# Substitutions in a minibinder against FabZ

The starting design was a 93-residue minibinder directed at the 3-hydroxyacyl-[acyl-carrier-protein] dehydratase FabZ of a Marinimicrobia bacterium.

Target sequence: MDKRSQFNIQDILELLPHRYPMVLIDRIIEIEHGKTLTAIKNVTINEPFFAGHFPSQPIMPAVLILESMAQAGAFLVLNNVPEPLKKNMLFSSITDSKFRAPIVPGDQVKIKMQLAKIRLGAVKLIGKAFVDDKLVAEANLMANIVNRAGS

Starting binder sequence: SARRIIEVPIEYELRGETYEADLILPDVPEDITEEELRELIRERREEILKKIREKVKDEEIARFLFNELAILAMAYLFGPYAILDEILEEREN

In silico complex, binder last:
Amino acid sequence: MDKRSQFNIQDILELLPHRYPMVLIDRIIEIEHGKTLTAIKNVTINEPFFAGHFPSQPIMPAVLILESMAQAGAFLVLNNVPEPLKKNMLFSSITDSKFRAPIVPGDQVKIKMQLAKIRLGAVKLIGKAFVDDKLVAEANLMANIVNRAGS
Amino acid sequence: SARRIIEVPIEYELRGETYEADLILPDVPEDITEEELRELIRERREEILKKIREKVKDEEIARFLFNELAILAMAYLFGPYAILDEILEEREN
Repeated sequence: MDKRSQFNIQDILELLPHRYPMVLIDRIIEIEHGKTLTAIKNVTINEPFFAGHFPSQPIMPAVLILESMAQAGAFLVLNNVPEPLKKNMLFSSITDSKFRAPIVPGDQVKIKMQLAKIRLGAVKLIGKAFVDDKLVAEANLMANIVNRAGS
Repeated sequence: SARRIIEVPIEYELRGETYEADLILPDVPEDITEEELRELIRERREEILKKIREKVKDEEIARFLFNELAILAMAYLFGPYAILDEILEEREN
């Protein structure tokens, strides 16, 4: 298990299977292993999803805010399990989601994840996203730790 | 075949006002395909918007919420990669 408190994009790509255009966290800036994590997503005008959402009004899709939380949560959990490169997180539900302000180009999103419960590979996570220290989104996420294909 | 209800709520705050909306599809086959779900949402668009307008009077905000709900519904059933065509391509009409 890696004991560092900060991780760069290369570390994220090594641990998580997500690839372009669906890598939605850039850095891990703090972690309390097995408990909490703060990730950064920098949102730029060049994000591929702004082509379709929306051509005259770029707003980060709500589902991709939730996916950013899912990826940050997956890092928090998988960084603290044995043989993490043989594992993945399969998310089964998202509840109590609230979007309190749009996320737009130029925003730096701080995604704070809390591991609320883990039992027999089932995981509950609480996610909150902040821009300029304001809460802009929140959700509860349920997932399972599963083996990667081919393992 | 087995059937289910799809219910997708959203709560979205803009300029200090909170907007709530739901997309409800009451009788969806569990084996529905990605393309069939897109068509079902398209067919039910005006019905869904009518329900949203009961709570959200600004027409531009109501249409925005419908779009977010449709994308969430696709992602709930088929995962986040299912929505790539909707968000990566500029669409006309």

All structures, gains, losses and neutral results described here were computed rather than measured.

The binder's first strand, from I10 to L14, lay along a target loop, where binder E11 and E13 formed backbone hydrogen bonds with target F99. Its second helix covered target F54, I59 and V63, with binder E68 hydrogen-bonded to target H53 and the backbone of A62. Its third helix crossed a largely nonpolar target surface including M22, P48, F49, V63 and L64.

Each trial was compared with the parent sequence, meaning the best design up to that point.

## Trial 1: I87T

With I87T, interaction with the target was predicted to be strongly disfavoured. Binder I87, in the third helix, had rested against target F49 and L64 and made a backbone hydrogen bond to G52. The variant could not be placed reliably, perhaps because threonine was too small and polar for this patch.

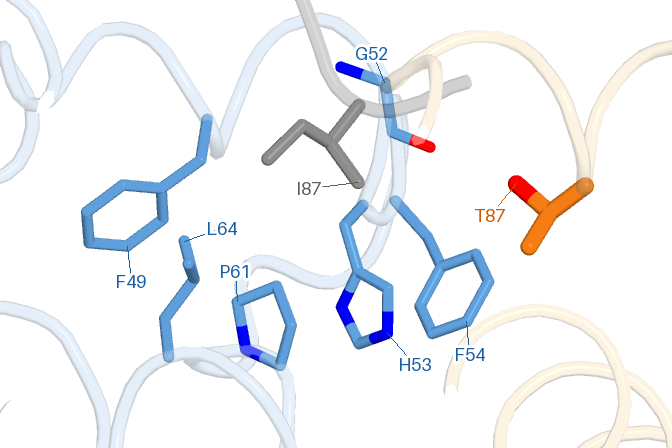
I87T overlaid on the parent pose near target F49, G52 and L64, with the old side chain gray, the new one orange and target residues blue. Throughout, dashed lines are the polar contacts of just the one model drawn; some don't hold up in repeat predictions, and the text doesn't count them.

## Trial 2: E39R/N67H

In predicted binding, E39R/N67H outperformed the parent sequence, and both substitutions were carried forward. Binder position 39, in the first helix, made no persistent target contact with either side chain. At position 67, histidine met target F54 as asparagine had. Its ring may have suited that aromatic neighbour, but neither substitution was tested alone.

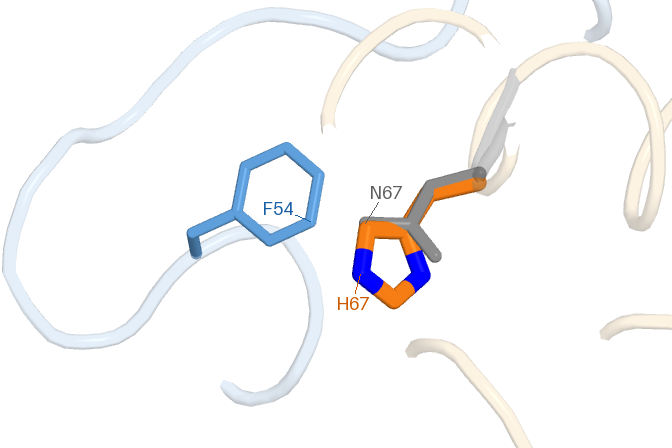
N67H beside target F54.

## Trial 3: F64E/I87Q

Against the parent sequence, F64E/I87Q ranked far lower for computed binding. Binder F64 had touched target F54, while binder I87 lay against target F49, H53 and L64. No dependable pose remained. Both substitutions put polar groups at hydrophobic contacts, and either could have been responsible.

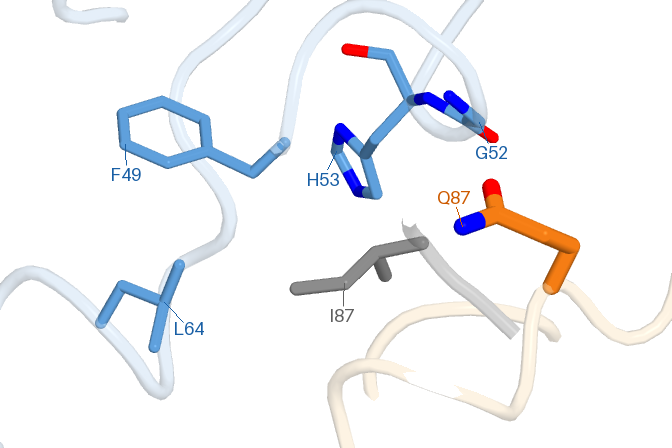
I87Q overlaid on the parent pose near target F49, G52, H53 and L64.

## Trial 4: Y12L/I71S

The modelled effect of Y12L/I71S was to reduce binding greatly. Leucine retained binder Y12's contact with target F99 and added A101, but serine only grazed target V63, against which binder I71 had packed. Lost hydrophobic cover was a plausible cost, although it could not be separated from removal of the tyrosine ring.

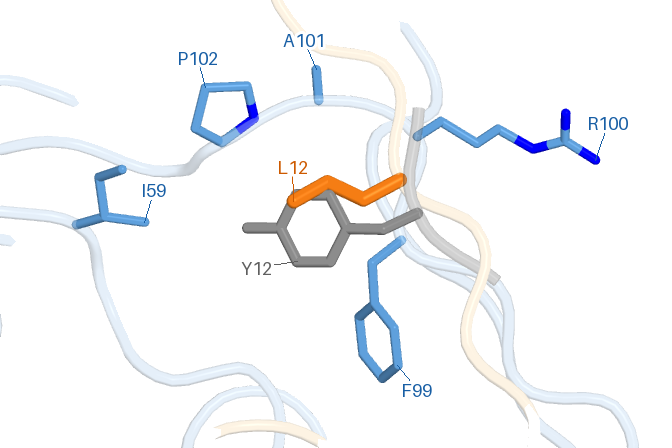
Y12L near target F99, A101 and P102.

## Trial 5: E11K/H67Y

E11K/H67Y weakened predicted affinity. Binder K11 preserved the backbone bond to target F99 but brought a positive charge close to target K98. Binder Y67 kept the contact with target F54 and also reached H53. Charge repulsion was a reasonable explanation, though the bulkier tyrosine may have contributed.

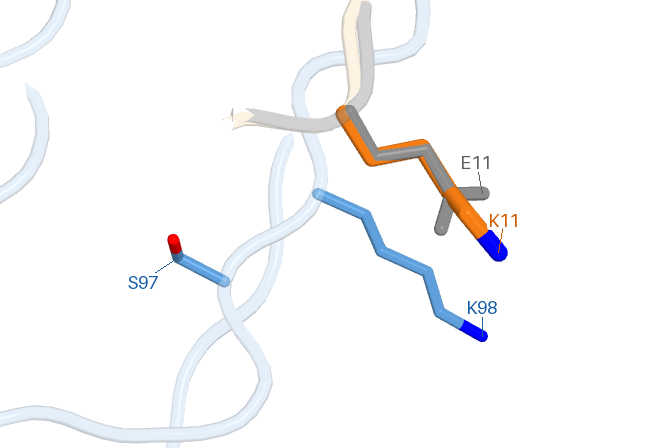
E11K beside target S97 and K98.

## Trial 6: P80K

With P80K built in, the binder was expected to be a much looser partner. Binder P80, in the third helix, had sat against target M22 and E67, and the variant had no convincing placement. The site probably suited a compact ring better than a long, charged chain, despite the nearby glutamate.

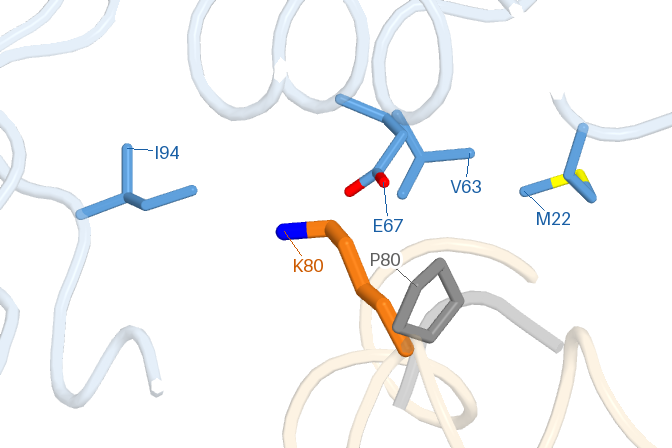
P80K overlaid on the parent pose near target M22, V63 and E67.

## Trial 7: E68D

Under E68D, the modelled interaction was heavily disfavoured. Binder E68 had hydrogen-bonded to target H53 and the A62 backbone, whereas the variant gave no reliable complex. Aspartate kept the charge but was one methylene shorter, suggesting that these bonds depended on reach.

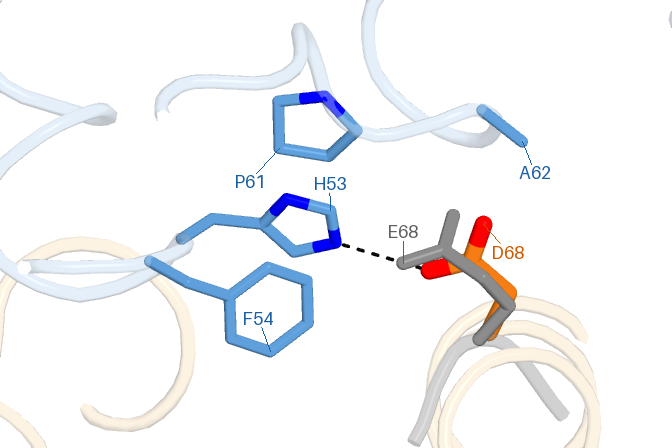
E68D near target H53 and A62.

## Trial 8: I83V

I83V surpassed the parent sequence in predicted binding and was retained. Binder I83, in the third helix, had pressed against target V63, which the smaller valine only brushed. Removing a methyl group may have eased crowding, although the contacts alone did not explain the gain.

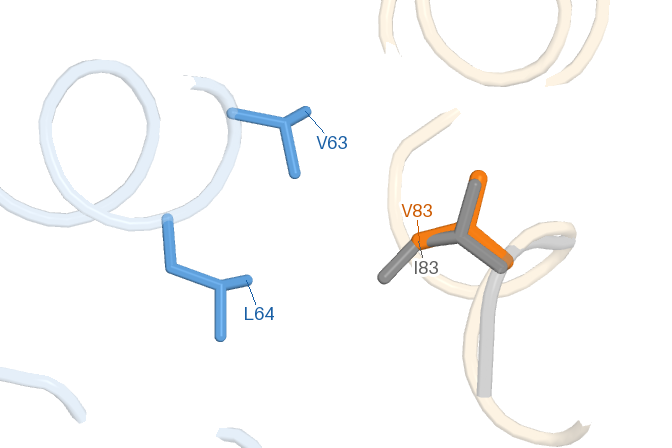
I83V beside target V63 and L64.

## Trial 9: E68L/E92D

Compared with the parent sequence, E68L/E92D ranked much lower for predicted binding. Its bound position was uncertain. Leucine could not reproduce binder E68's side-chain hydrogen bonds to target H53 and A62, making it the likelier cause, since binder E92 had occupied a loop without lasting target contact.

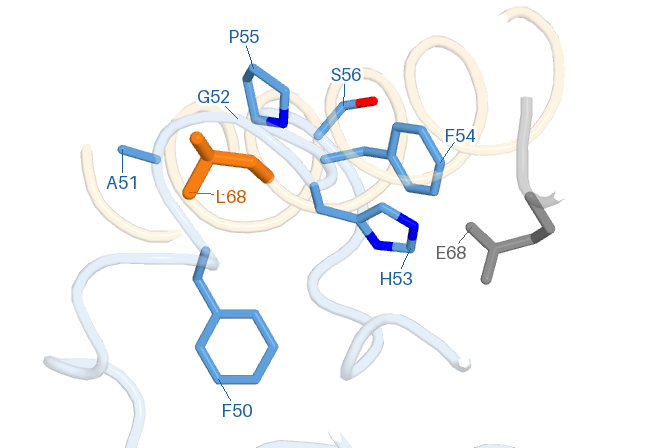
E68L overlaid on the parent pose, with target G52, H53 and F54.

## Trial 10: Y12L/I87P

The computed effect of Y12L/I87P was a large loss of binding. Binder Y12 had contacted target F99 and P102, and binder I87 had engaged target F49, L64 and G52. No trustworthy pose emerged. Proline may have distorted the third helix, but its share of the loss was unresolved.

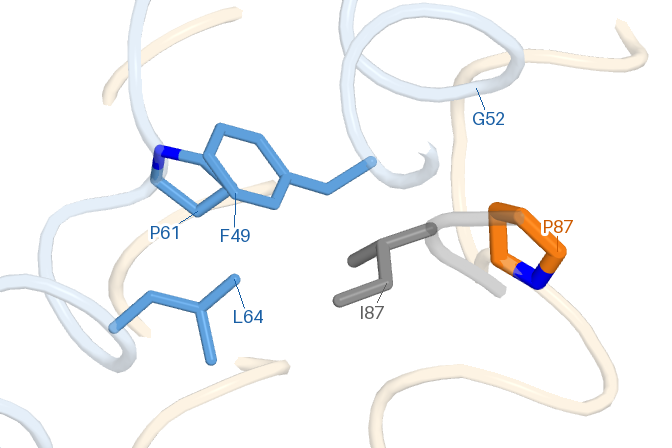
I87P overlaid on the parent pose near target F49, G52 and L64.

## Trial 11: E11Y/F64V

E11Y/F64V sharply weakened predicted affinity. Binder Y11 kept its contacts with target K98 and F99 and added R100, while binder E68 gained packing against target A62. Binder V64 still met target F54 but no longer reached I59. Losing the phenyl ring, the negative charge near target K98, or both apparently outweighed the additions.

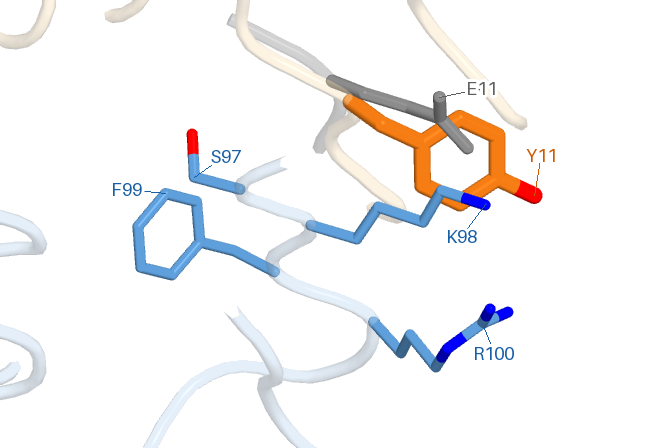
E11Y beside target K98, F99 and R100.

## Trial 12: E90H

Introducing E90H was predicted to make the binder a far looser partner. Binder E90, in a loop, had only skimmed target A51, G52 and P55. Histidine hydrogen-bonded to the A51 backbone and packed against the other two. Meanwhile, binder L84 gained target P21 and binder L88 lost target F49. The third helix may have shifted unfavourably, but the contacts did not clearly explain so large a loss.

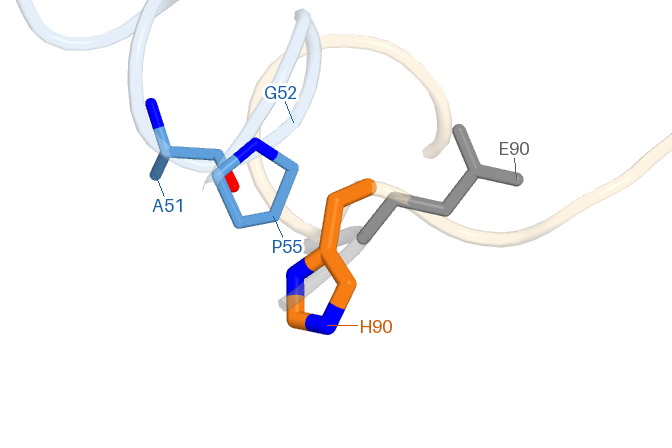
E90H near target A51, G52 and P55.

## Trial 13: E13K

With E13K, the computed interaction was disfavoured. Lysine preserved both the backbone bond to target F99 and the packing against R100. Because the contacts were unchanged, the likely cost was electrostatic, with a positive side chain replacing a negative one beside arginine.

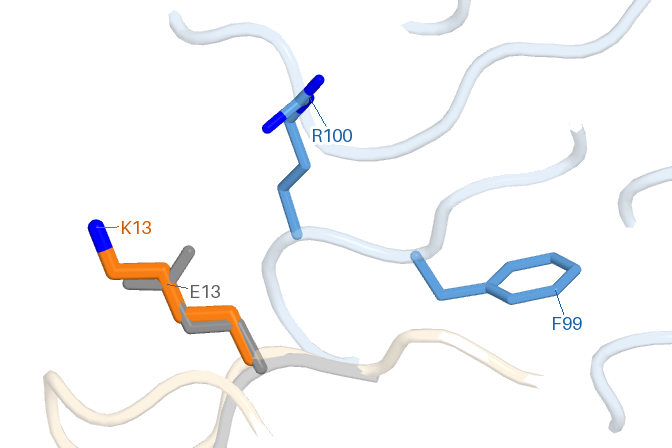
E13K beside target F99 and R100.

## Trial 14: Y12L

Y12L alone fell far short of the parent sequence in modelled binding. Leucine held target F99 but lost P102, although binder V83 gained contact with target V63. The broad tyrosine ring seemed better able to span this loop, and its removal may also have hurt both earlier pairs containing Y12L.

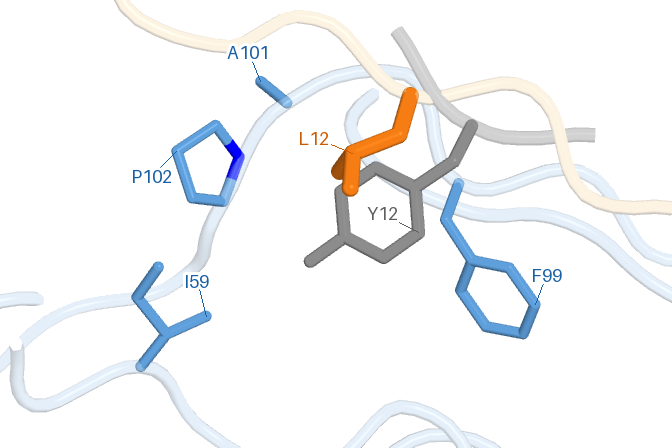
Y12L near target I59, F99 and P102.

## Trial 15: I71L

Set against the parent sequence, I71L ranked higher for predicted binding and was carried forward. Leucine lay against target V63 as isoleucine had. Binder V83 now also packed there, while binder L88 lost target F49. Moving the side-chain branch may have let the second and third helices fit better around target V63.

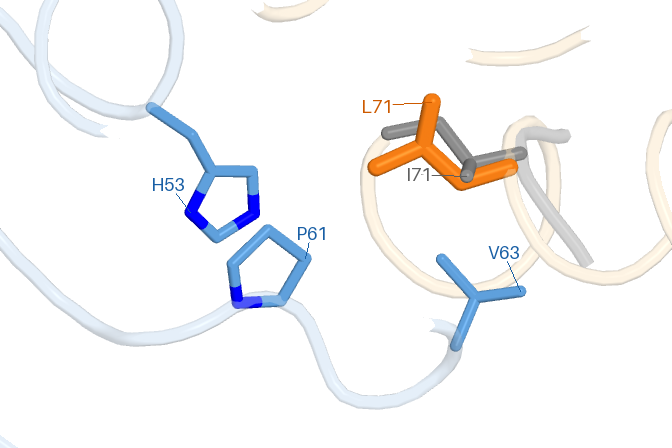
I71L near target H53, P61 and V63.

## Trial 16: V83F

The predicted consequence of V83F was greatly reduced binding. Phenylalanine kept valine's contact with target V63 and extended to L64. Since valine had also bettered isoleucine, the simplest inference was that this position had little room for bulk.

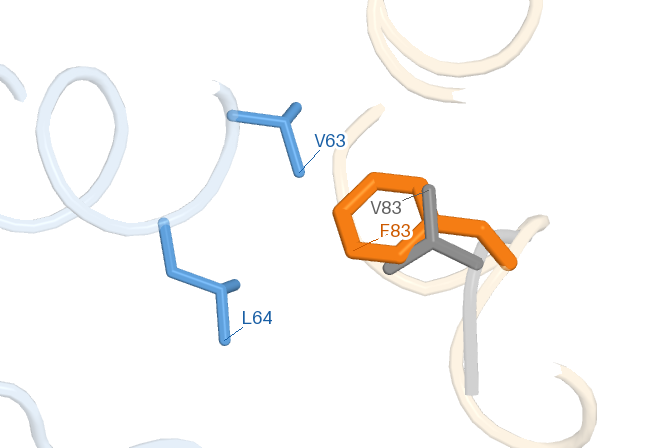
V83F beside target V63 and L64.

## Trial 17: E68V

E68V severely weakened computed affinity. Valine had no polar side-chain group to replace glutamate's bonds to target H53 and A62, and the variant lacked a well-defined pose. Together with E68D, this suggested that both length and hydrogen bonding mattered.

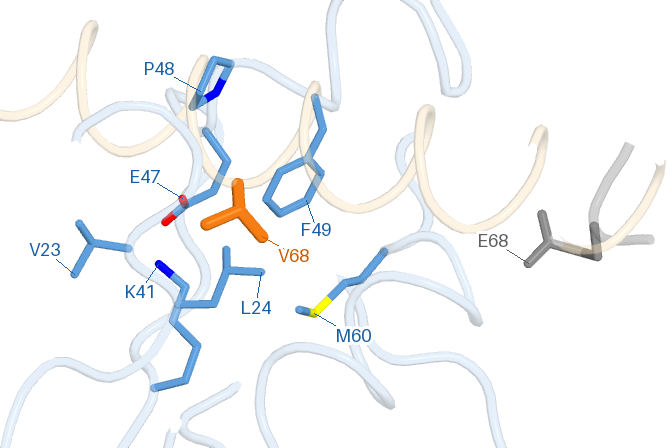
E68V overlaid on the parent pose, with target P48, F49 and M60.

## Trial 18: H67E

With H67E, the binder was expected to be an essentially unchanged partner, and the parent sequence was kept. Glutamate contacted target F54 as histidine had, suggesting that binder position 67 did not require a ring.

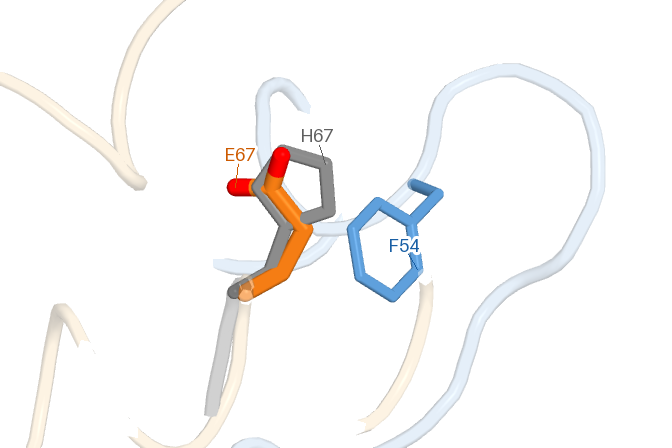
H67E beside target F54.

## The final design and the target's preferences

The best design was that of trial 15, carrying E39R/N67H/I71L/I83V. Its predicted binding was far better than that of the starting design, and its interface was modelled with confidence.

Final binder sequence: SARRIIEVPIEYELRGETYEADLILPDVPEDITEEELRRLIRERREEILKKIREKVKDEEIARFLFHELALLAMAYLFGPYAVLDEILEEREN

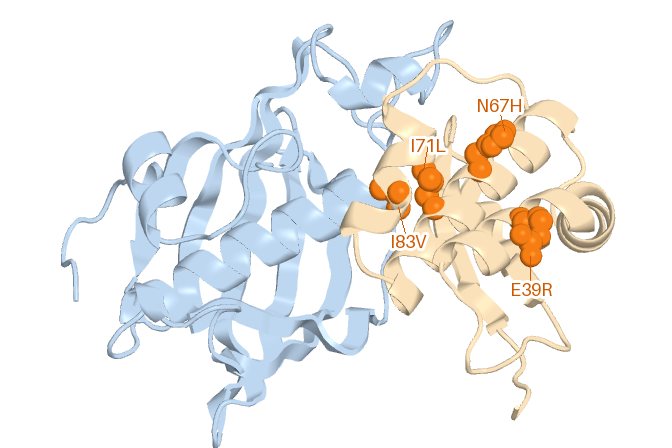
The final complex, with the target pale blue, the binder pale orange and side chains that differ from the start as orange spheres.

The predictions favoured a binder strand paired with the backbone of target F99, carrying tyrosine at position 12 and glutamates at 11 and 13, beside target K98 and R100. In the second helix, they favoured glutamate at 68 to reach target H53 and A62, and leucine at 71 against target V63. Binder F64 appeared worth keeping, although it, like E11, was changed only in pairs. Position 67 accepted histidine or glutamate.

In the third helix, the preferred side chains were nonpolar and closely sized: proline at 80, valine at 83 and isoleucine at 87. The changes to avoid were lysine beside the target's basic loop or at 80, leucine at 12, shorter or nonpolar residues at 68, bulk at 83, polarity at 87 and histidine at 90. Predicted binding appeared to depend more on fit and charge than on added contacts.